The target is a class I cytochrome c from cyanobacteria, a member of a family of small heme proteins that carry electrons. Its site is mostly loop, with exposed isoleucines and backbone lying beside basic side chains. The binder is a nanobody, numbered sequentially along its chain rather than by an antibody scheme. All structures and binding outcomes here are computed, not measured.

Target sequence: MISLKNLKKNLTAFLLILTLAFVEIATNSQIAIADTATNPATAAEVFTANCAGCHINGSNIIRRGKNLKQKALKKYGMDSIANISNLVTNGKGIMPAYKNRLSEQQIIDVSAYVLSQAETDWK

Starting binder: EVQLVESGGGQVETGGSLRLSCQASGSFFSLYNVAWFRQRPGKEREFVATIRGDDGDTTYGSSVKGRFTISRDNAKSTVYLQMNSLKPEDTAVYYCYAVHDEDESWGQGTQVTVSS

Predicted starting complex, target first:
């Protein structure tokens, strides 16, 4: 009477949701997942959709010296999750603010992504 | 300081096309990197597209890639934004921005309205 195929589809969907929930951990472990993607979008996907227009491969197409490589991040005091997150939240100059487009967690995650990518020179 | 004037905005139906122009006054326009930004009412400014002066390299925001094309004509000191397959969410004031070294400038903006 009940379709086993529908139950398997729903179980597969629930398993995918549960695995993403385990990554989040039920406690307030937001800092533990700063370098990993969270649902609904990965940090890499957030970067591609929102940042890569100007910052592809850690560059800055408009102002090449203000790029996302380790040397520039250190020079401009942007070598921390907190400082990058504040910049992304509030914007600066021509860089738009993202506080009304990205969640606080997405901003933290993409900021950690930038630092992680800078450590490997965006490779 | 370079001065920028946008034109070509207006009202168009969904699926339509518009071509924006950003005309510069001043010398040495070919040295400037030029970008388009847009701002919907009550929203933060959003990157649309850019074209570099030195090599003509272009990039696009993810929401417009494949539909919009930025180009430049240095002889006319003008940058264009060809906007195809327009959607209601493209409704915004479009701003031109140019920069070379410490000289940067914004245009006053041109309204684009896409009706359903």
């Amino acid at each position: 009477m009940i379709s086993l195929k529908n139950l398997k589809k729903n179980l597969t969907a629930f398993l995918l949701i549960l695995t993403l929930a385990f990554v989040e951990i039920a406690t307030n472990s937001q800092i533990a997942i700063a370098d990993t993607a969270t649902n609904p979008a990965t940090a890499a996907e957030v970067f591609t959709a929102n940042c890569a227009g100007c910052h592809i491969n850690g560059s800055n197409i408009i102002r090449r010296g203000k790029n996302l490589k380790q040397k520039a991040l250190k020079k401009y005091g942007m070598d921390s999750i907190a400082n990058i997150s504040n910049l992304v939240t509030n914007g600066k100059g021509i860089m738009p603010a993202y506080k009304n487009r990205l969640s606080e967690q997405q901003i933290i995650d993409v900021s950690a992504y930038v630092l992680s990518q800078a450590e490997t020179d965006w490779k | 300081e370079v001065q920028l004037v946008e034109s070509g905005g207006g009202q168009v139906e969904t699926g339509g096309s518009l071509r924006l122009s950003c005309q510069a006054s001043g010398s040495f326009f070919s040295l400037y990197n030029v970008a388009w930004f847009r701002q919907r009412p009550g929203k933060e400014r959003e990157f649309v597209a850019t074209i570099r002066g030195d090599d003509g390299d272009t990039t696009y925001g993810s929401s417009v890639k494949g539909r919009f094309t930025i180009s430049r004509d240095n002889a006319k000191s003008t940058v264009y934004l060809q906007m195809n397959s327009l959607k209601p969410e493209d409704t915004a004031v479009y701003y031109c921005y140019a920069v070379h070294d410490e000289d940067e400038s914004w245009g006053q903006g041109t309204q684009v309205t896409v009706s359903s």

At the start, the binder's CDR2 lies against target Ile61, Ile62 and Arg64, while CDR3 meets Arg63 and Ile94. Each mutant is built on the running best and compared with it.

Once Asn33Pro, Thr50Gly and Glu104Tyr are introduced, the predicted interaction weakens sharply, and no reliable pose emerges. In CDR1, Asn33 had hydrogen-bonded to the backbone of target Ile62. In CDR2, Thr50 had packed against Ile61 and Ile62, and in CDR3, Glu104 had formed a salt bridge with Arg63. The replacements are poorly equipped for these jobs, but their effects cannot be separated.

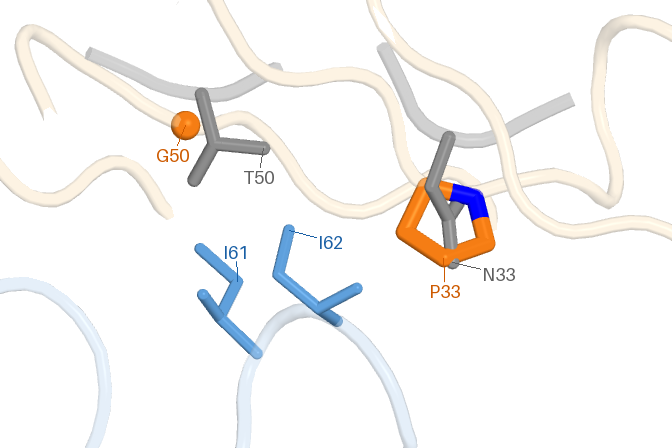
Asn33Pro and Thr50Gly near target Ile61 and Ile62, with old side chains gray, new ones orange and target residues blue. Only one of the repeated predictions is pictured each time, with dashes for its possible hydrogen bonds; only those that persist from model to model count as bonds in the text.

The Phe28Ser, Arg52Tyr, Tyr97Phe mutant is predicted to bind better and becomes the running best. In CDR2, Tyr52 keeps the arginine's hydrogen bond to the target's Ile61 backbone and its packing against Ile61 and Arg64, without placing a positive charge beside Arg64. In CDR3, Phe97 reaches Ile62 as well as Ile94. Position 28 in CDR1 makes no lasting contact in either form.

The framework contacts shift too: binder Phe37 now meets Ile62 and Ile94, Phe47 moves from Gly53 and Cys54 to Ile61, and Glu44 leaves Ala97. Less repulsion and better hydrophobic packing are plausible causes, though no single change can take the credit.

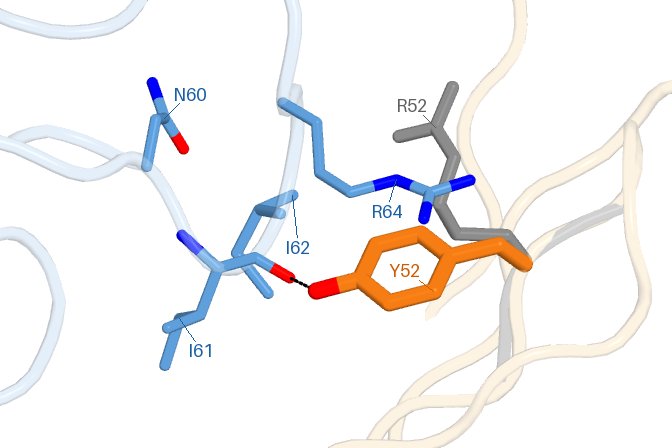
Arg52Tyr beside target Ile61 and Arg64, with the old binder laid onto the new pose.

For Phe97Tyr, Asp101Pro and Glu104Arg, all in CDR3, the computed verdict is strongly destabilizing for binding. The mutant has no dependable pose. Binder Asp101 had hydrogen-bonded through its backbone to target Arg63, an arrangement proline could distort. Glu104 had paired with Arg63 and bonded to the Ile94 backbone, so arginine there would turn attraction into repulsion. Tyr97 restores a hydroxyl beside the isoleucines, but the starting design accommodated it.

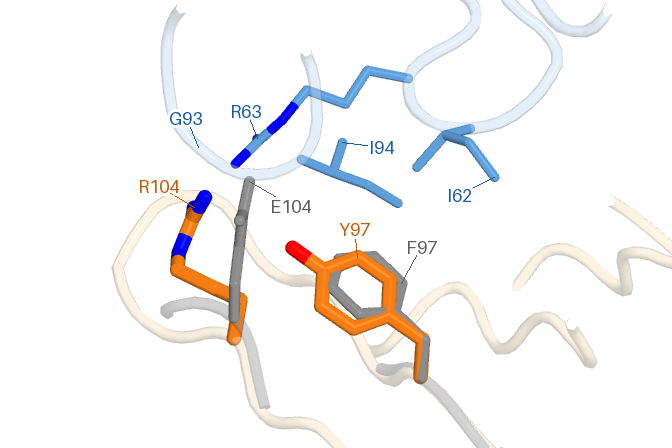
Glu104Arg and Phe97Tyr laid onto the earlier pose, near target Ile62, Arg63 and Ile94.

Asp55Arg yields a binder expected to grip the target less firmly than the running best. Asp55 in CDR2 had formed a salt bridge with target Arg64, whereas the arginine finds no steady partner. A new bridge between binder Glu44 and target Arg101 does not make up the difference. This lone change suggests that negative charge suits the surroundings of Arg64.

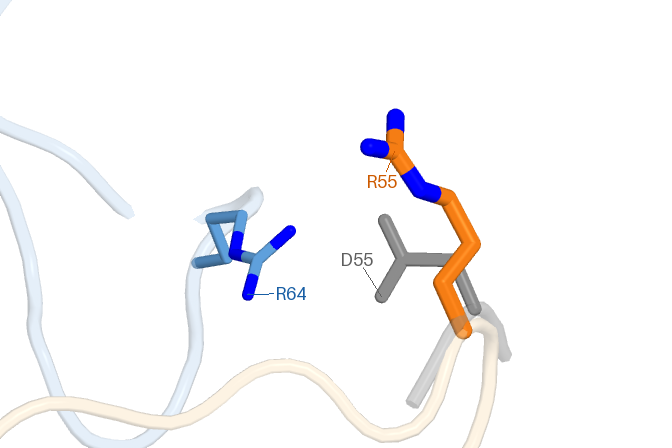
Asp55Arg beside target Arg64.

With Tyr52Leu, Asp54Thr and Asp57Asn in place, the modelled interaction weakens greatly, leaving the pose uncertain. Leucine cannot offer the tyrosine's side-chain hydrogen bonding near target Ile61. Threonine gives up the salt bridge from Asp54 to Arg64, and asparagine neutralizes Asp57, which had only grazed that arginine. CDR2 probably suffers from losing shape and charge together.

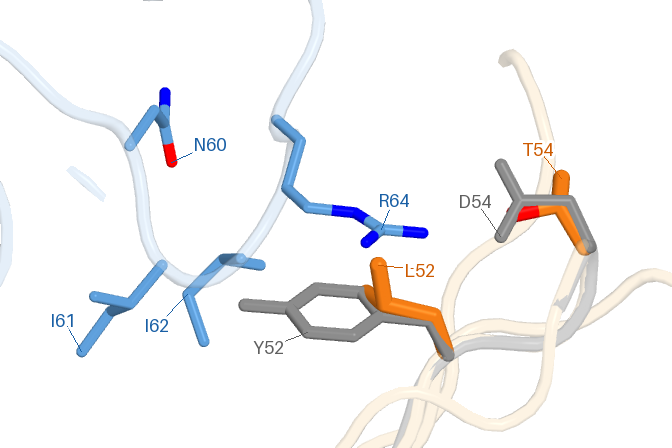
Tyr52Leu and Asp54Thr laid onto the earlier pose, near target Ile61 and Arg64.

The Asp55Ala, Asp57Lys, Phe97Lys mutant is predicted to bind far worse and settles into no clear pose. Near target Arg64, it removes an acidic partner and adds a positive charge. It also puts lysine where binder Phe97 had covered Ile62 and Ile94, and burying a charge against hydrocarbon is usually costly.

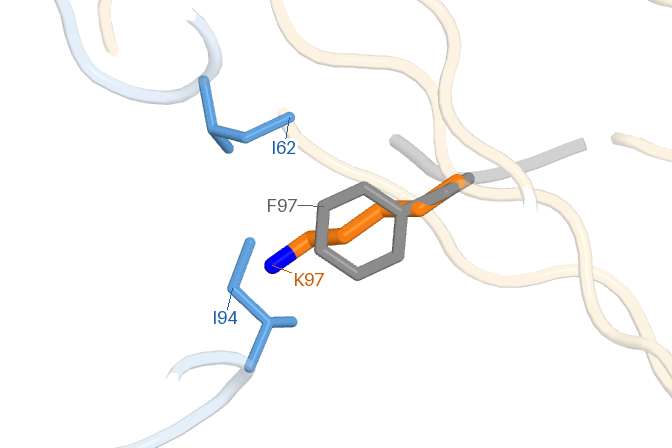
Phe97Lys beside target Ile62 and Ile94.

Tyr52Trp is computed to be strongly destabilizing for binding. The tryptophan still packs against target Ile61 and Arg64, and even adds Ile62, but the hydrogen bond to the Ile61 backbone disappears. Both arginine and tyrosine made that bond. A well-placed donor therefore seems to matter more here than extra surface, although the larger ring may also fit awkwardly.

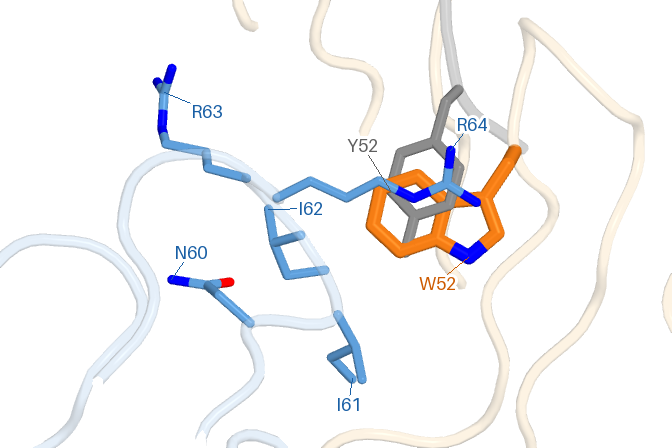
Tyr52Trp beside target Ile61, Ile62 and Arg64.

Asp54Glu and Asp103Glu yield a binder predicted to grip more firmly than the running best, and both are carried forward. Each preserves the charge while adding a methylene of reach. Glu54 keeps the salt bridge to target Arg64, and Glu103 in CDR3 now brushes Arg63, where aspartate had no steady contact. Nearby, binder Glu102 gains a bridge to Lys66, and Glu104 packs against Gly93 and Ile94. The benefit may come from CDR3 seating better, but it cannot be assigned to either change alone.

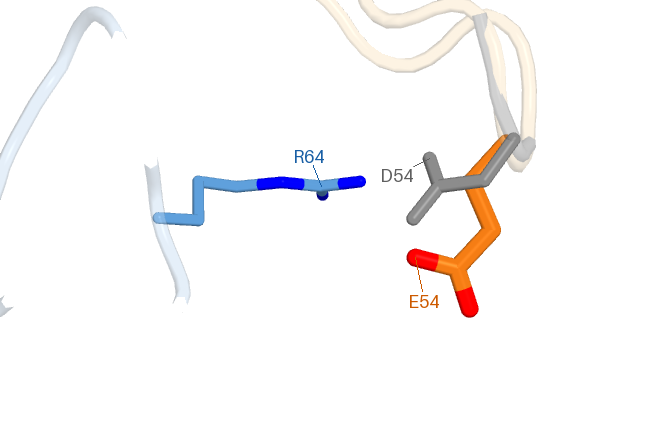
Asp54Glu beside target Arg64.

Once Tyr52Gln and Glu104Arg are introduced, the predicted interaction becomes much weaker, with no trustworthy pose. Glutamine can donate a hydrogen bond but lacks the ring that lay against target Ile61 and Arg64. Arginine again reverses the charge facing Arg63, at a position that also engaged Gly93 and Ile94.

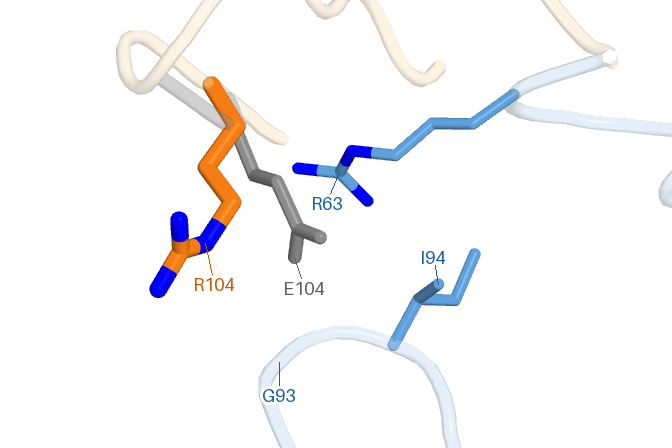
Glu104Arg laid onto the earlier pose, near target Arg63, Gly93 and Ile94.

The Thr50Asn, Asp55Gly mutant is expected to bind far worse, and its placement is unresolved. Binder Thr50 had only lightly touched target Ile61 and Ile62, though the more polar asparagine may suit them poorly. Glycine removes the salt bridge from position 55 to Arg64 and could loosen CDR2.

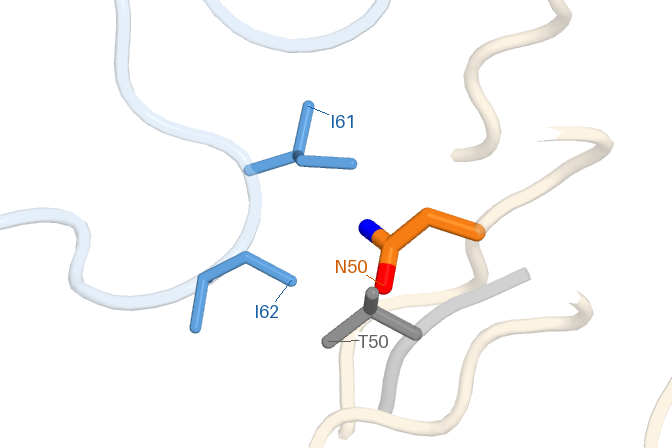
Thr50Asn beside target Ile61 and Ile62.

For Tyr52Phe, Asp55Ser and Glu104Val, the prediction is a large loss of binding, without a credible pose. Phenylalanine keeps the ring but lacks the hydroxyl to bond with the target's Ile61 backbone. Serine and valine cannot form the salt bridges to Arg64 and Arg63. Hydrophobic packing alone appears insufficient to hold the binder in place.

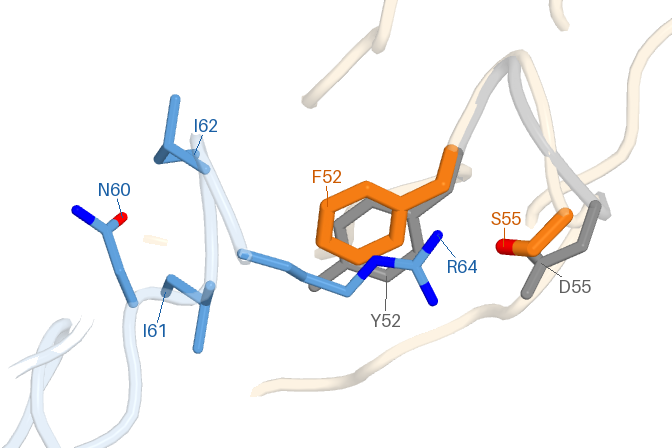
Tyr52Phe and Asp55Ser laid onto the earlier pose, near target Ile61 and Arg64.

Asp57Gly and Glu104Ala yield a binder whose modelled grip is far weaker than that of the running best, and no firm pose is found. Binder Asp57 had little contact with target Arg64. Glu104, by contrast, had combined a salt bridge to Arg63, a bond to the Ile94 backbone and packing along the loop. Its truncation is the likelier cause, although glycine could also disturb CDR2.

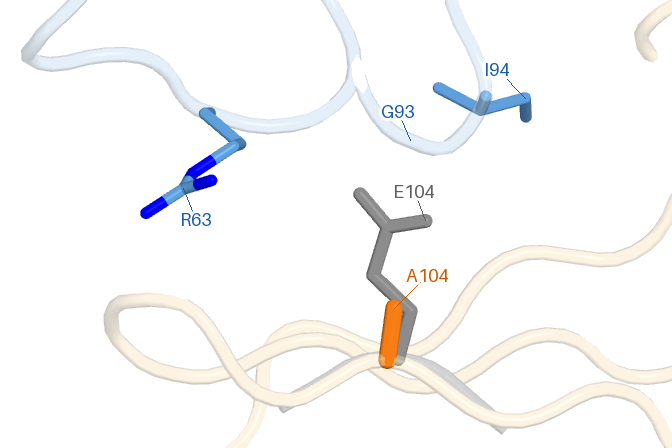
Glu104Ala near target Arg63, Gly93 and Ile94.

Once Glu102Asp is introduced, the predicted interaction is about the same, and the running best keeps its glutamate. In this comparison, Glu102 in CDR3 bridges target Lys66 and Lys92, while the shorter aspartate reaches only Lys66. The Lys92 pairing apparently adds little, as is common for salt bridges to flexible surface lysines.

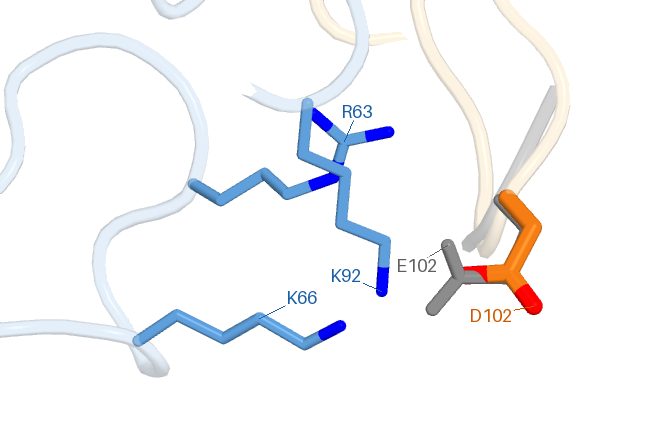
Glu102Asp near target Lys66 and Lys92.

The Asp55Ala, Val99Ile, Glu104Gly mutant is predicted to bind far worse and lacks a well-defined pose. It strips acidic partners from target Arg64 and Arg63. It also enlarges binder Val99 in CDR3, which already packed against Arg63. Crowding is possible, but the lost charges could be explanation enough.

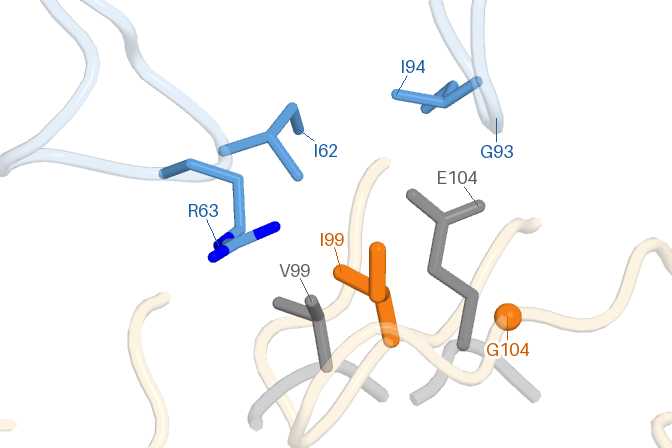
Glu104Gly and Val99Ile near target Ile62, Arg63, Gly93 and Ile94.

For Asn33Arg, Tyr52Gly and Asp101Asn, the computed effect is severely destabilizing for binding, and the pose is indeterminate. A long cation replaces the asparagine that bonded to the target's Ile62 backbone, and glycine gives up the tyrosine's ring and hydroxyl. Asn101 could in principle keep its backbone bond to Arg63, but it removes negative charge from a basic neighborhood.

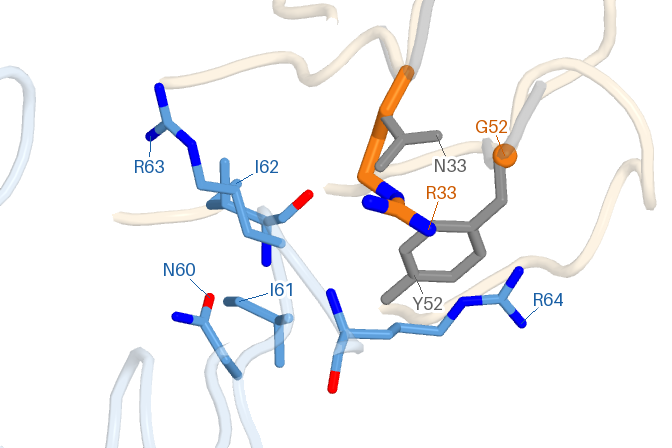
Tyr52Gly and Asn33Arg laid onto the earlier pose, near target Ile61, Ile62 and Arg64.

Val99Ala yields a binder predicted to grip more firmly, and it becomes the running best. Valine had packed against target Arg63, whereas alanine only skims Ile62 and Arg63. Elsewhere, binder Asp57 gains a salt bridge to Arg64, and Phe97 renews its packing on Ile62. Trimming this side chain may let its neighbors settle closer to the target.

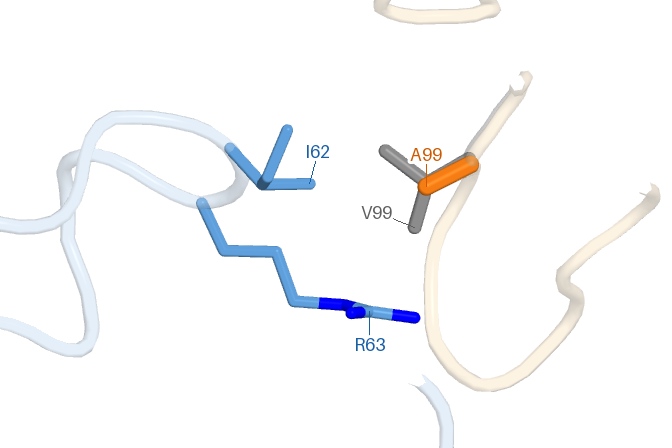
Val99Ala beside target Ile62 and Arg63.

The best design overall carries Phe28Ser, Arg52Tyr, Asp54Glu, Tyr97Phe, Val99Ala and Asp103Glu. It is predicted to bind far better than the starting binder, with a confidently modelled interface.

Final binder: EVQLVESGGGQVETGGSLRLSCQASGSSFSLYNVAWFRQRPGKEREFVATIYGEDGDTTYGSSVKGRFTISRDNAKSTVYLQMNSLKPEDTAVYYCFAAHDEEESWGQGTQVTVSS

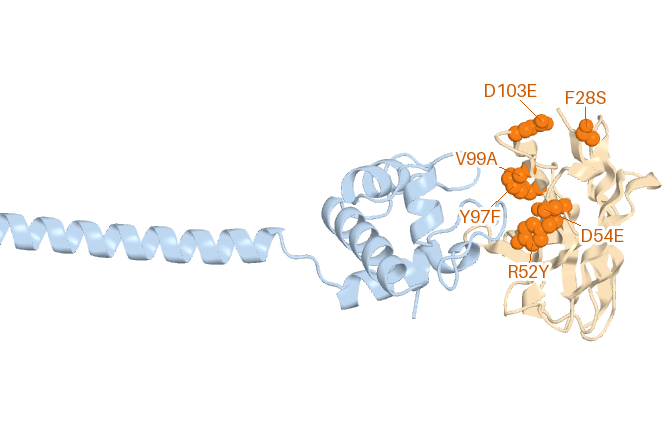
The final complex, with the target pale blue, the binder pale orange and side chains that differ from the start shown as orange spheres.

The predictions favor a binder that covers this target's isoleucines with aromatic rings and meets its basic residues with acids. Binder Phe37, Phe47, Phe97 and Trp106 cover target Ile61, Ile62 and Ile94. Tyr52 supplies both a ring and a hydrogen bond to the Ile61 backbone, while the small polar residues Thr50 and Asn33 bond to the backbone of Ile61 and Ile62, respectively.

Around this core, binder Glu54, Asp55 and Asp57 pair with target Arg64, Glu104 with Arg63, and Glu44 with Arg101. Asp101 adds a backbone bond to Arg63. Either acid serves at position 102, and alanine is preferred to valine at 99.

The predictions most directly disfavor tryptophan at 52 and arginine at 55. They also argue against removing the acid at 104, placing a charge at 97, or introducing proline or glycine at contacting positions, though that evidence comes only from combined changes.